The surface this binder covers combines hydrophobic loops, a proline-rich stretch and a strand with helices that carry charged and aromatic side chains. It belongs to an enoyl reductase (ER) domain-containing protein from leotiomyceta, and the sequence shown may be just one domain.

Target: MPQDPEHQAAFLDGPQKPLRVGPTHTEKPRPGEVLIAVAAVAVNPVDWKIQDHGILIKEWPAILGEDVAGEIVEVGEGVTNFSKGQRVIGHALFFKSGELKHSGFQEFVICPQASVAALPDSISYEAGAVLPLSVSTAGVGLFQPNQLALDKPSTNPKKNGKTLLVWGGSSSVGTSAIQLGVAAGYDVITTASKKNFDLVKNLGATAVFDYSSPDAVAELVAELKKGAFAGAFDAIGLRESQHIIAQVMTELGGGHIATVLPPPEDLPPTVTSSTILAYTIISEYPEVGKAVWEDFLPQALKTGQFKPSPPEKVVGKGLDSLQTAFDQQKAGVSAAKIVVTL

The binder is a helical minibinder of 94 residues that meets the target mainly through its fourth helix.

Starting design: MKELLEEAREVLNEVFPDDSEKSKDHKEFTYEVLERLVELIEELKDEEKKERMAEKFRHMLKMIRKSTKRGKSPDSKKRFVLLFLFVFKEELDQ

Modelled complex:
């Protein structure tokens, strides 16, 4: 009997267990999907948190991984925008589908074409891998009608006279939010620690402030008032960050916070908050997904308008390096994205 | 413990109100996680922390109810519920 093709994946067998490298089947892409030979993956905080807590996973073993860069080896029916041999980045959507073939921590991943973008030859797989989840998360928070509902990004943006606050600008999500906000025509004001001021300014932030400064609220208000305030994107999402943002916003007349974590109950009555779920950019709001992933990102990467950020930190080669990568992500990183090459 | 689980069941019935297989499956899974969290609260030896975490659990259920309003798919509702439970678990472990 013919055997199904096989490849290696990093399995999580249950909470508080180390990753285990083992065989899995190489499946064919369905209509609208592509099969990617993975060259690099990035690790996100959610990955080690699932390992520690076991929440979000119904069935074991699981394969995780949201960020991939690699080469297309097969396209499914109806895929006309991609071809074999093409270099791409992809947002791996296991959290949407629950199917292991859609997870990033394996040698071959299946992605829907809507969460895939061409990667120019000028950008390494390692650098490209830092982007997919961050771009989707920022895209949801900035552009979805149920979030900030901002103007969409353009490869030829025109200033719109509005200001946008990005809290936590040197984080992975924050760096994407800055660049997408600038590409949408906003003057982006952000926060970061002083050592990261140059990073966020080079991505196009109009101004940056250290949130630990006693003057931070007053400085943010003064800068945000220079245009029509459009709202805040909170890449940090902690109770403390949302309360400081709300203090700033109260002086601006209120507004909305798009955030990566649940909102606290005690925000002022003029301040609202909504939580981001990254895969809705593909599933529930495909017009936003098209604007970001198809119409903007490939060309913006090609011209250098949109840059991989934060810088990759390659910590190993091979799937068996992923546990070390999880451990390093858990220990903390500053303005860096943990990457493993395959 | 019994009161918290009854409140949790009531909230999940509102979040997943229909009898579709997917909604029933999501309700069962999220309830199992909530049940485990209540067990962890009950196992706390510090009575002041136990009372504080029980109050936070009720508040979390209120926020889940508010955040999973109509118009969201069952899959999206499940993910929002699990995000709240994840944050609660991290706080419980501190």
């Amino acid at each position: 009997m013919p055997q199904d093709p096989e490849h290696q994946a990093a399995f999580l067998d249950g909470p508080q267990k180390p990753l285990r490298v083992g065989p899995t089947h190489t499946e064919k892409p369905r209509p609208g999907e592509v099969l990617i030979a993975v060259a690099a993956v990035a690790v996100n905080p959610v990955d080690w948190k699932i390992q520690d807590h076991g929440i979000l996973i119904k069935e074991w073993p699981a394969i995780l991984g949201e960020d991939v860069a690699g080469e297309i080896v097969e396209v499914g029916e109806g895929v006309t925008n991609f071809s074999k041999g093409q270099r791409v980045i992809g947002h791996a959507l296991f959290f949407k589908s629950g199917e292991l073939k859609h997870s990033g921590f394996q040698e071959f991943v299946i992605c829907p074409q809507a969460s895939v973008a061409a990667l120019p030859d000028s950008i390494s797989y390692e650098a490209g891998a830092v982007l997919p989840l961050s771009v989707s998360t920022a895209g949801v928070g900035l552009f979805q009608p149920n979030q900030l509902a901002l103007d969409k990004p353009s490869t030829n943006p025109k200033k719109n006279g509005k200001t946008l606050l990005v809290w936590g600008g040197s984080s992975s999500v924050g760096t994407s939010a800055i660049q997408l906000g600038v590409a949408a025509g906003y003057d982006v004001i952000t926060t970061a620690s002083k050592k990261n001021f140059d990073l966020v300014k080079n991505l196009g932030a109009t101004a940056v402030f250290d949130y630990s400064s006693p003057d931070a609220v007053a400085e943010l208000v003064a800068e945000l008032k220079k245009g029509a305030f459009a709202g805040a994107f909170d890449a940090i999402g902690l109770r403390e960050s949302q309360h400081i943002i709300a203090q700033v916003m109260t002086e601006l007349g209120g507004g909305h916070i798009a955030t990566v974590l649940p909102p606290p109950e005690d925000l002022p009555p003029t301040v609202t908050s909504s939580t981001i779920l990254a895969y809705t950019i593909i599933s529930e709001y495909p017009e936003v997904g098209k604007a970001v992933w198809e119409d903007f990102l490939p060309q913006a990467l090609k011209t250098g308008q949109f840059k991989p950020s934060p810088p990759e930190k390659v910590v190993g080669k091979g799937l068996d390096s992923l546990q070390t990568a999880f451990d390093q992500q858990k220990a903390g990183v500053s303005a860096a994205k943990i990457v493993v090459t395959l | 413990m019994k009161e918290l689980l009854e409140e949790a069941r009531e909230v999940l019935n509102e979040v997943f109100p229909d009898d579709s297989e997917k909604s029933k499956d999501h309700k069962e899974f999220t309830y199992e996680v909530l049940e485990r969290l209540v067990e962890l609260i009950e196992e706390l030896k510090d009575e002041e922390k136990k009372e504080r975490m029980a109050e936070k659990f009720r508040h979390m259920l209120k926020m889940i109810r508010k955040s999973t309003k109509r118009g969201k798919s069952p899959d999206s509702k499940k993910r929002f519920v699990l995000l709240f439970l994840f944050v609660f678990k991290e706080e419980l472990d501190q």

All structures and binding outcomes here are computed predictions, not measurements. Each mutant is built on and compared with the current lead, the best design so far.

## Mutant 1: positions 59 and 79

We change binder histidine 59 to lysine and arginine 79 to methionine. His59, in helix 3, hydrogen-bonds to target Glu265. Arg79, in helix 4, hydrogen-bonds to the target backbone at Leu56 and Phe95 and lies against Phe95, Leu277 and Tyr279. Does the pair reduce predicted binding?

Result: No, it increases it greatly, and this mutant becomes the lead. Lys59 forms a salt bridge with Glu265, while Met79 keeps the hydrophobic contacts without the hydrogen bonds. An uncharged side chain may suit that greasy patch better, but neither mutation can be credited alone.

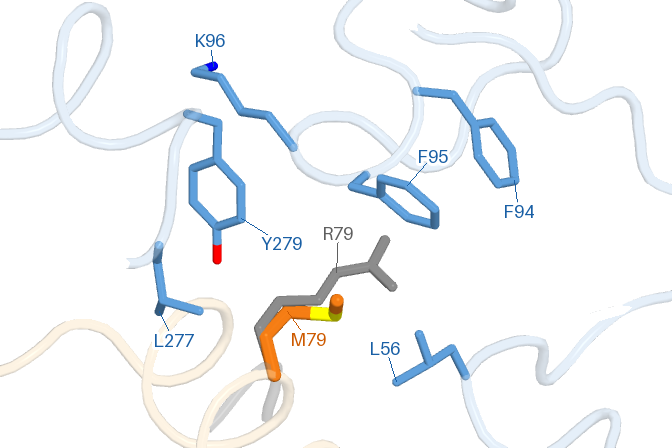
Arginine 79 to methionine near target Phe95, Leu277 and Tyr279, with the old side chain gray, the new one orange and target residues blue. Only one of the repeated predictions is pictured each time, with dashes for its possible hydrogen bonds; only those that persist from model to model count as bonds in the text.

## Mutant 2: position 33

Binder Val33, in helix 2, rests on target Ile55. Relative to the current lead, does valine 33 to isoleucine give a tighter or a looser binder?

Result: Neither; predicted affinity is about the same, and valine stays. Ile33 only grazes Ile55, so its extra carbon seems to add little.

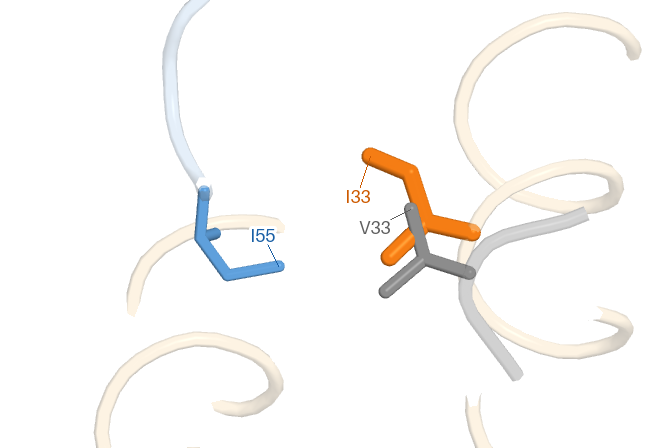
Valine 33 to isoleucine beside target Ile55.

## Mutant 3: positions 63 and 82

Binder Met63, in helix 3, touches target Glu265, and Leu82, in helix 4, touches target Leu56. Is predicted binding diminished on changing methionine 63 to asparagine and leucine 82 to valine?

Result: Yes, diminished, and both are dropped. Asn63 hydrogen-bonds to the backbone of target Pro263, and Val82 meets Ile55 and Leu56. The shorter side chains may fit less well despite these new contacts, though either mutation could be responsible.

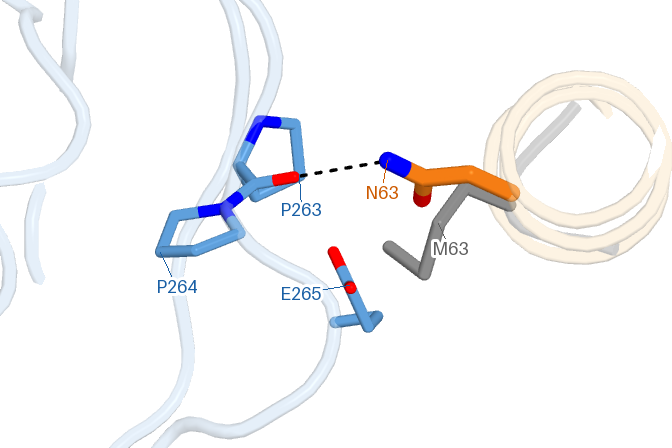
Methionine 63 to asparagine beside target Pro263, Pro264 and Glu265.

## Mutant 4: position 82

Binder Leu82 sits against target Leu56. With leucine 82 to tyrosine, would the binder be expected to hold on more firmly?

Result: No, less firmly, so leucine stays. Tyr82 still contacts Leu56, and binder Phe86 gains contacts with target Ile50 and Leu56. The contacts do not explain the decline; perhaps the ring fits less comfortably than leucine.

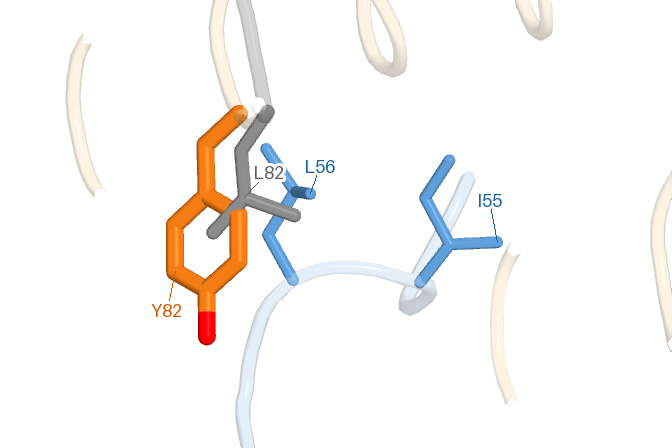
Leucine 82 to tyrosine beside target Ile55 and Leu56.

## Mutant 5: positions 76 and 90

In binder helix 4, Ser76 hydrogen-bonds to target Glu284, while Glu90 forms a salt bridge with target Lys49 and touches His53. Does changing serine 76 to proline and glutamate 90 to aspartate reduce predicted binding?

Result: Yes, it reduces it sharply, and the lead stands. The mutant cannot be placed reliably on the target. Proline removes a hydroxyl and may distort the helix, and aspartate may fall short of Lys49, but their effects cannot be separated.

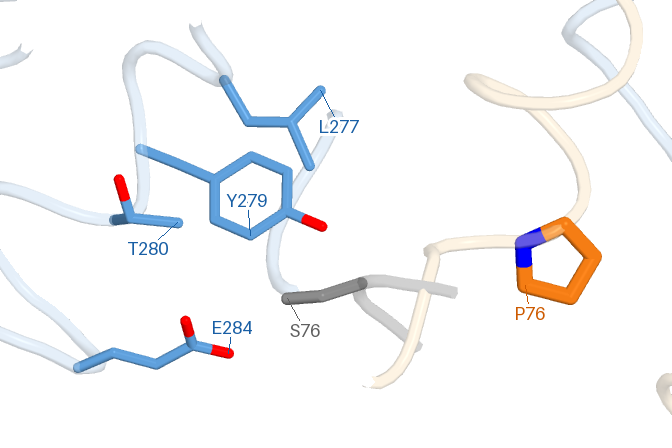
Serine 76 to proline, laid onto the earlier design's pose, near target Tyr279, Thr280 and Glu284.

## Mutant 6: position 71

Binder Gly71, in the loop before helix 4, makes no lasting target contact. Compared with the current lead, is the glycine 71 to tyrosine mutant predicted to bind more tightly or more loosely?

Result: More tightly, and it becomes the lead. Tyr71 hydrogen-bonds to the backbone of target Thr275 and leans on Leu277. Neighbouring binder Arg70 now reaches target Asn146 and Ser274, although binder Val33 loses Ile55 and Phe86 loses His53. Extending the interface probably outweighs those losses.

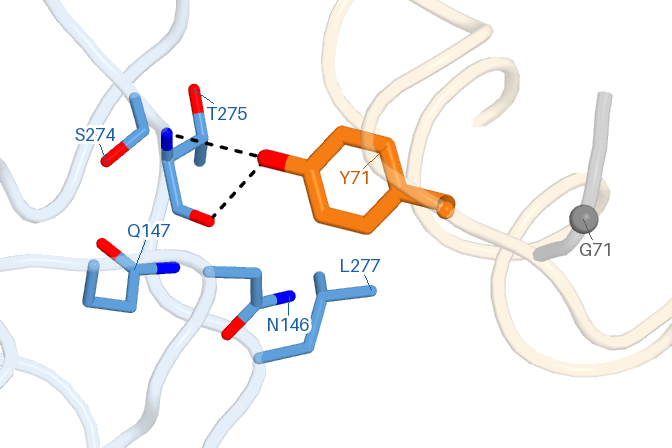
Glycine 71 to tyrosine, with the old binder laid onto the new pose, near target Asn146, Ser274, Thr275 and Leu277.

## Mutant 7: position 86

Binder Phe86, in helix 4, lies against target Lys49, Ile50, Ile55 and Leu56. Is predicted binding diminished by phenylalanine 86 to leucine?

Result: No; it is enhanced, and the mutation is carried forward. Leu86 contacts Lys49 and His53. Binder Val33 and Leu82 now meet Ile55, and Phe84 meets target Pro263, while Arg70 loses its packing against Asn146 and binder Asp93 leaves His53. The smaller side chain may let its neighbours settle closer.

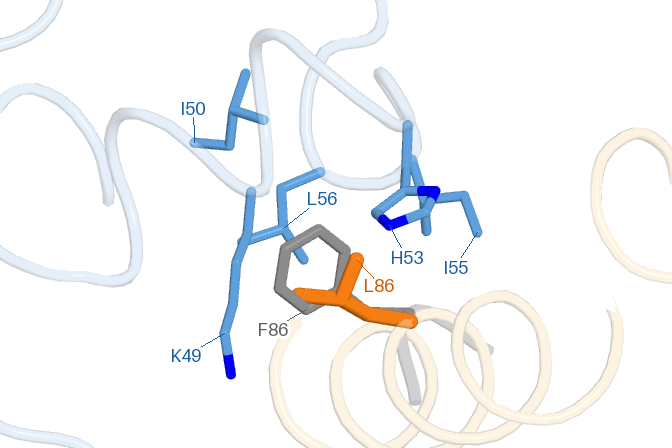
Phenylalanine 86 to leucine among target Lys49, Ile50, His53, Ile55 and Leu56.

## Mutant 8: position 72

Binder Lys72, in the loop, has no consistent partner on the target. Would lysine 72 to phenylalanine give a firmer predicted hold?

Result: No, about as firm as before, and lysine stays. Phe72 just brushes target Tyr285, probably burying too little surface to matter. A new salt bridge from binder Asp75 to target Lys96 brings no evident gain.

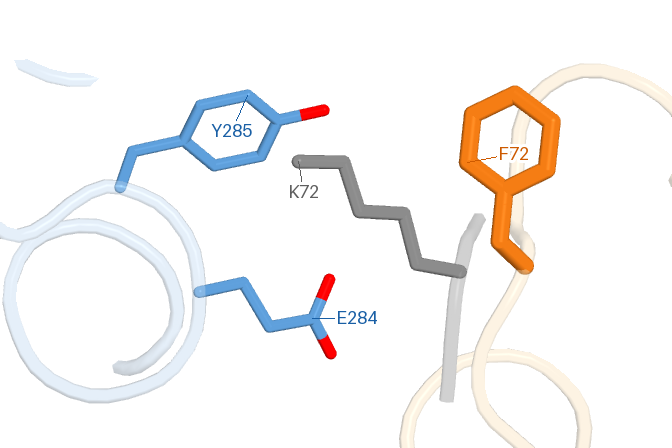
Lysine 72 to phenylalanine near target Glu284 and Tyr285.

## Mutant 9: positions 7 and 25

Binder Glu7, in helix 1, has no stable target contact, while Asp25, in helix 2, forms a salt bridge with target Lys58. Does changing glutamate 7 to lysine and aspartate 25 to glutamate reduce binding?

Result: No, predicted binding holds, and the lead is unchanged. Lys7 finds no partner, and Glu25 keeps the salt bridge, which may explain the tie. The bridge from binder Lys59 to target Glu265, absent in the current lead, reappears without clear benefit.

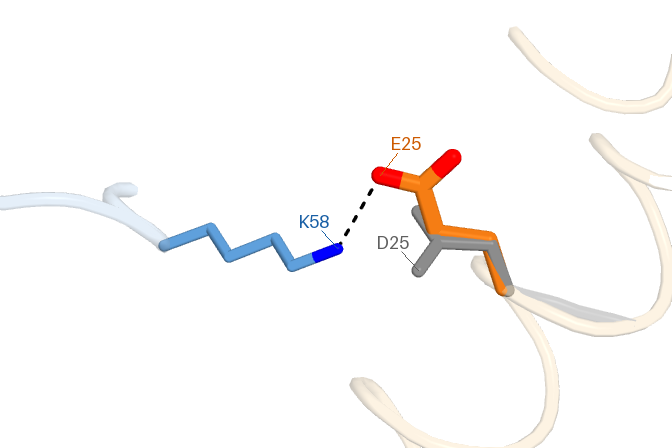
Aspartate 25 to glutamate beside target Lys58.

## Mutant 10: position 25

Now we change only aspartate 25 to glutamate, at the binder position paired with target Lys58. Is this a tighter or a looser binder than the current lead?

Result: Neither; modelled affinity roughly matches, and aspartate stays. This time Glu25 hardly reaches Lys58, suggesting that the exact geometry of this charge pair matters little.

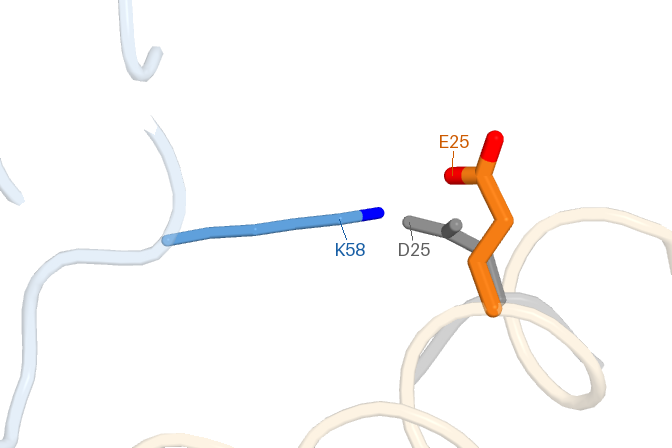
Aspartate 25 to glutamate, with target Lys58 alongside.

## Mutant 11: position 75

Binder Asp75, near the start of helix 4, makes a backbone hydrogen bond with target Tyr279. Is predicted binding diminished in the aspartate 75 to proline mutant?

Result: Yes, severely, and the mutation is dropped. No dependable bound structure emerges, so new contacts are unknown. Proline lacks an amide hydrogen and restricts the backbone, either of which could disrupt the link to Tyr279.

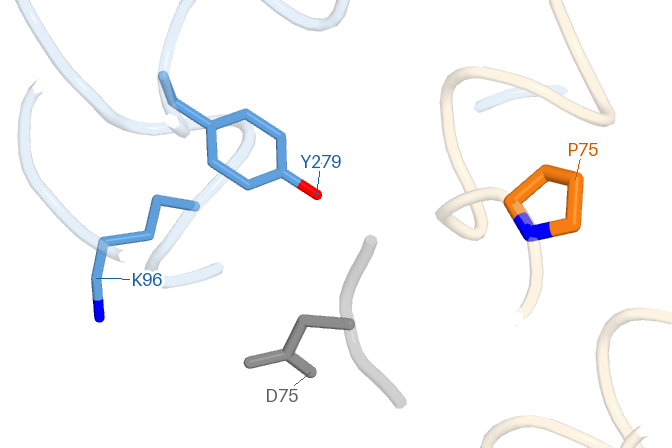
Aspartate 75 to proline, laid onto the earlier design's pose, near target Lys96 and Tyr279.

## Mutant 12: position 82

In the current lead, binder Leu82 contacts both Ile55 and Leu56 of the target. Would leucine 82 to threonine be expected to make the binder hold more firmly?

Result: No, less firmly, and the lead stands. Thr82 only skims those residues. Binder Val33 loses Ile55, Phe84 loses Pro263, and Lys89 loses its hydrogen bond to target His53. A short, polar side chain probably cannot reproduce leucine's fit.

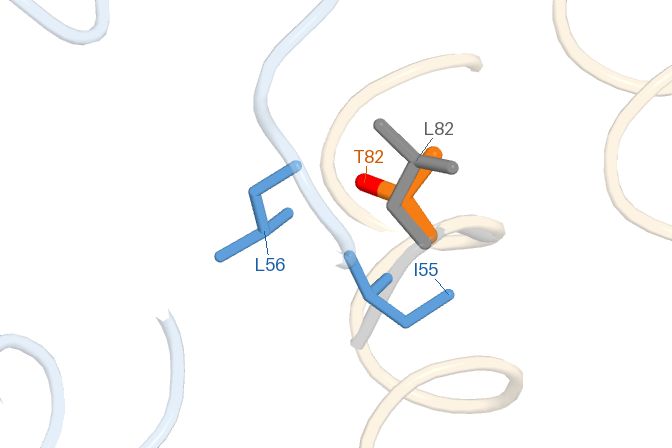
Leucine 82 to threonine beside target Ile55 and Leu56.

## Mutant 13: position 82

Changing binder leucine 82 to isoleucine moves the branch point of the side chain facing target Ile55 and Leu56. Does it reduce predicted binding?

Result: Yes, it reduces it, so leucine remains. Ile82 keeps only Leu56, and the Phe84 contact with Pro263 and the Lys89 hydrogen bond again disappear. With tyrosine and threonine also faring worse, leucine's shape appears to matter beyond its hydrophobicity.

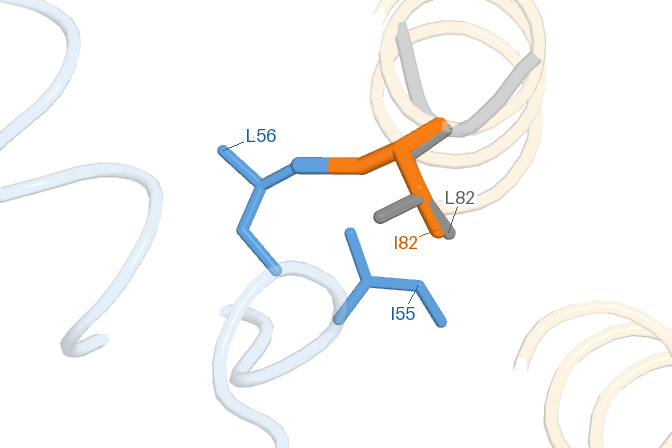
Leucine 82 to isoleucine beside target Ile55 and Leu56.

## Mutant 14: position 85

Binder Leu85, in helix 4, makes only glancing contact with target Ile55. Against the current lead, is the leucine 85 to lysine mutant a tighter or a looser binder?

Result: Much looser, by prediction, and it is set aside. Lys85 lies against Ile55, but the binder shifts, parting Val33 and Leu82 from Ile55 and Phe84 from Pro263. A charge beside this hydrophobic cluster may upset how the binder sits.

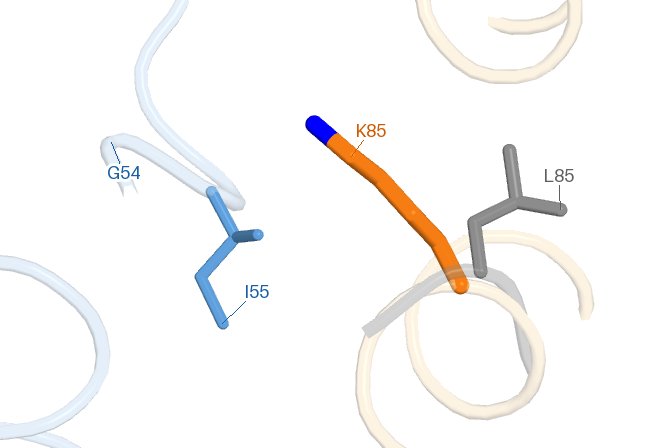
Leucine 85 to lysine near target Gly54 and Ile55.

## Mutant 15: position 72

Binder Lys72 remains in the loop without a regular target partner. Is predicted binding diminished by lysine 72 to proline?

Result: No, it is about the same, and the lead is kept. Pro72 makes faint contact with target Glu284. As with phenylalanine, the position seems tolerant because it contributes little to the interface.

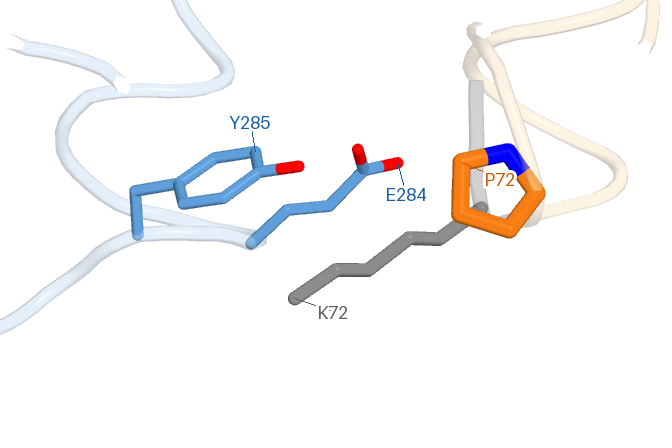
Lysine 72 to proline near target Glu284 and Tyr285.

## What the target wants

The best design combines histidine 59 to lysine, glycine 71 to tyrosine, arginine 79 to methionine and phenylalanine 86 to leucine. It is predicted to bind far better than the start, with a confidently modelled interface.

Final design: MKELLEEAREVLNEVFPDDSEKSKDHKEFTYEVLERLVELIEELKDEEKKERMAEKFRKMLKMIRKSTKRYKSPDSKKMFVLLFLLVFKEELDQ

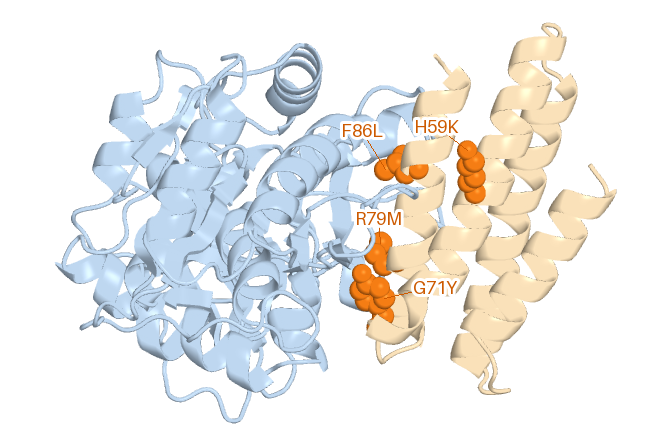
The whole final complex, with the target pale blue, the binder pale orange and side chains that differ from the start as orange spheres.

The predictions favor a hydrophobic face on binder helix 4: leucine at 82 against target Ile55 and Leu56, leucine over phenylalanine at 86, and Phe84 and Val87 against target Pro262. Methionine at 79 covers target Phe95, Leu277 and Tyr279, though its benefit is seen only together with lysine at 59. Tyrosine at loop position 71 extends the interface to target Thr275.

Around this core, the favored design keeps polar links from binder Asp75 to target Tyr279, Ser76 to Glu284, and Glu90 to Lys49. Binder positions 7, 25, 33 and 72 tolerate the substitutions tried, without gain. The predictions argue against tyrosine, threonine or isoleucine at 82, lysine at 85 and proline at 75, and against pairing asparagine at 63 with valine at 82, or proline at 76 with aspartate at 90.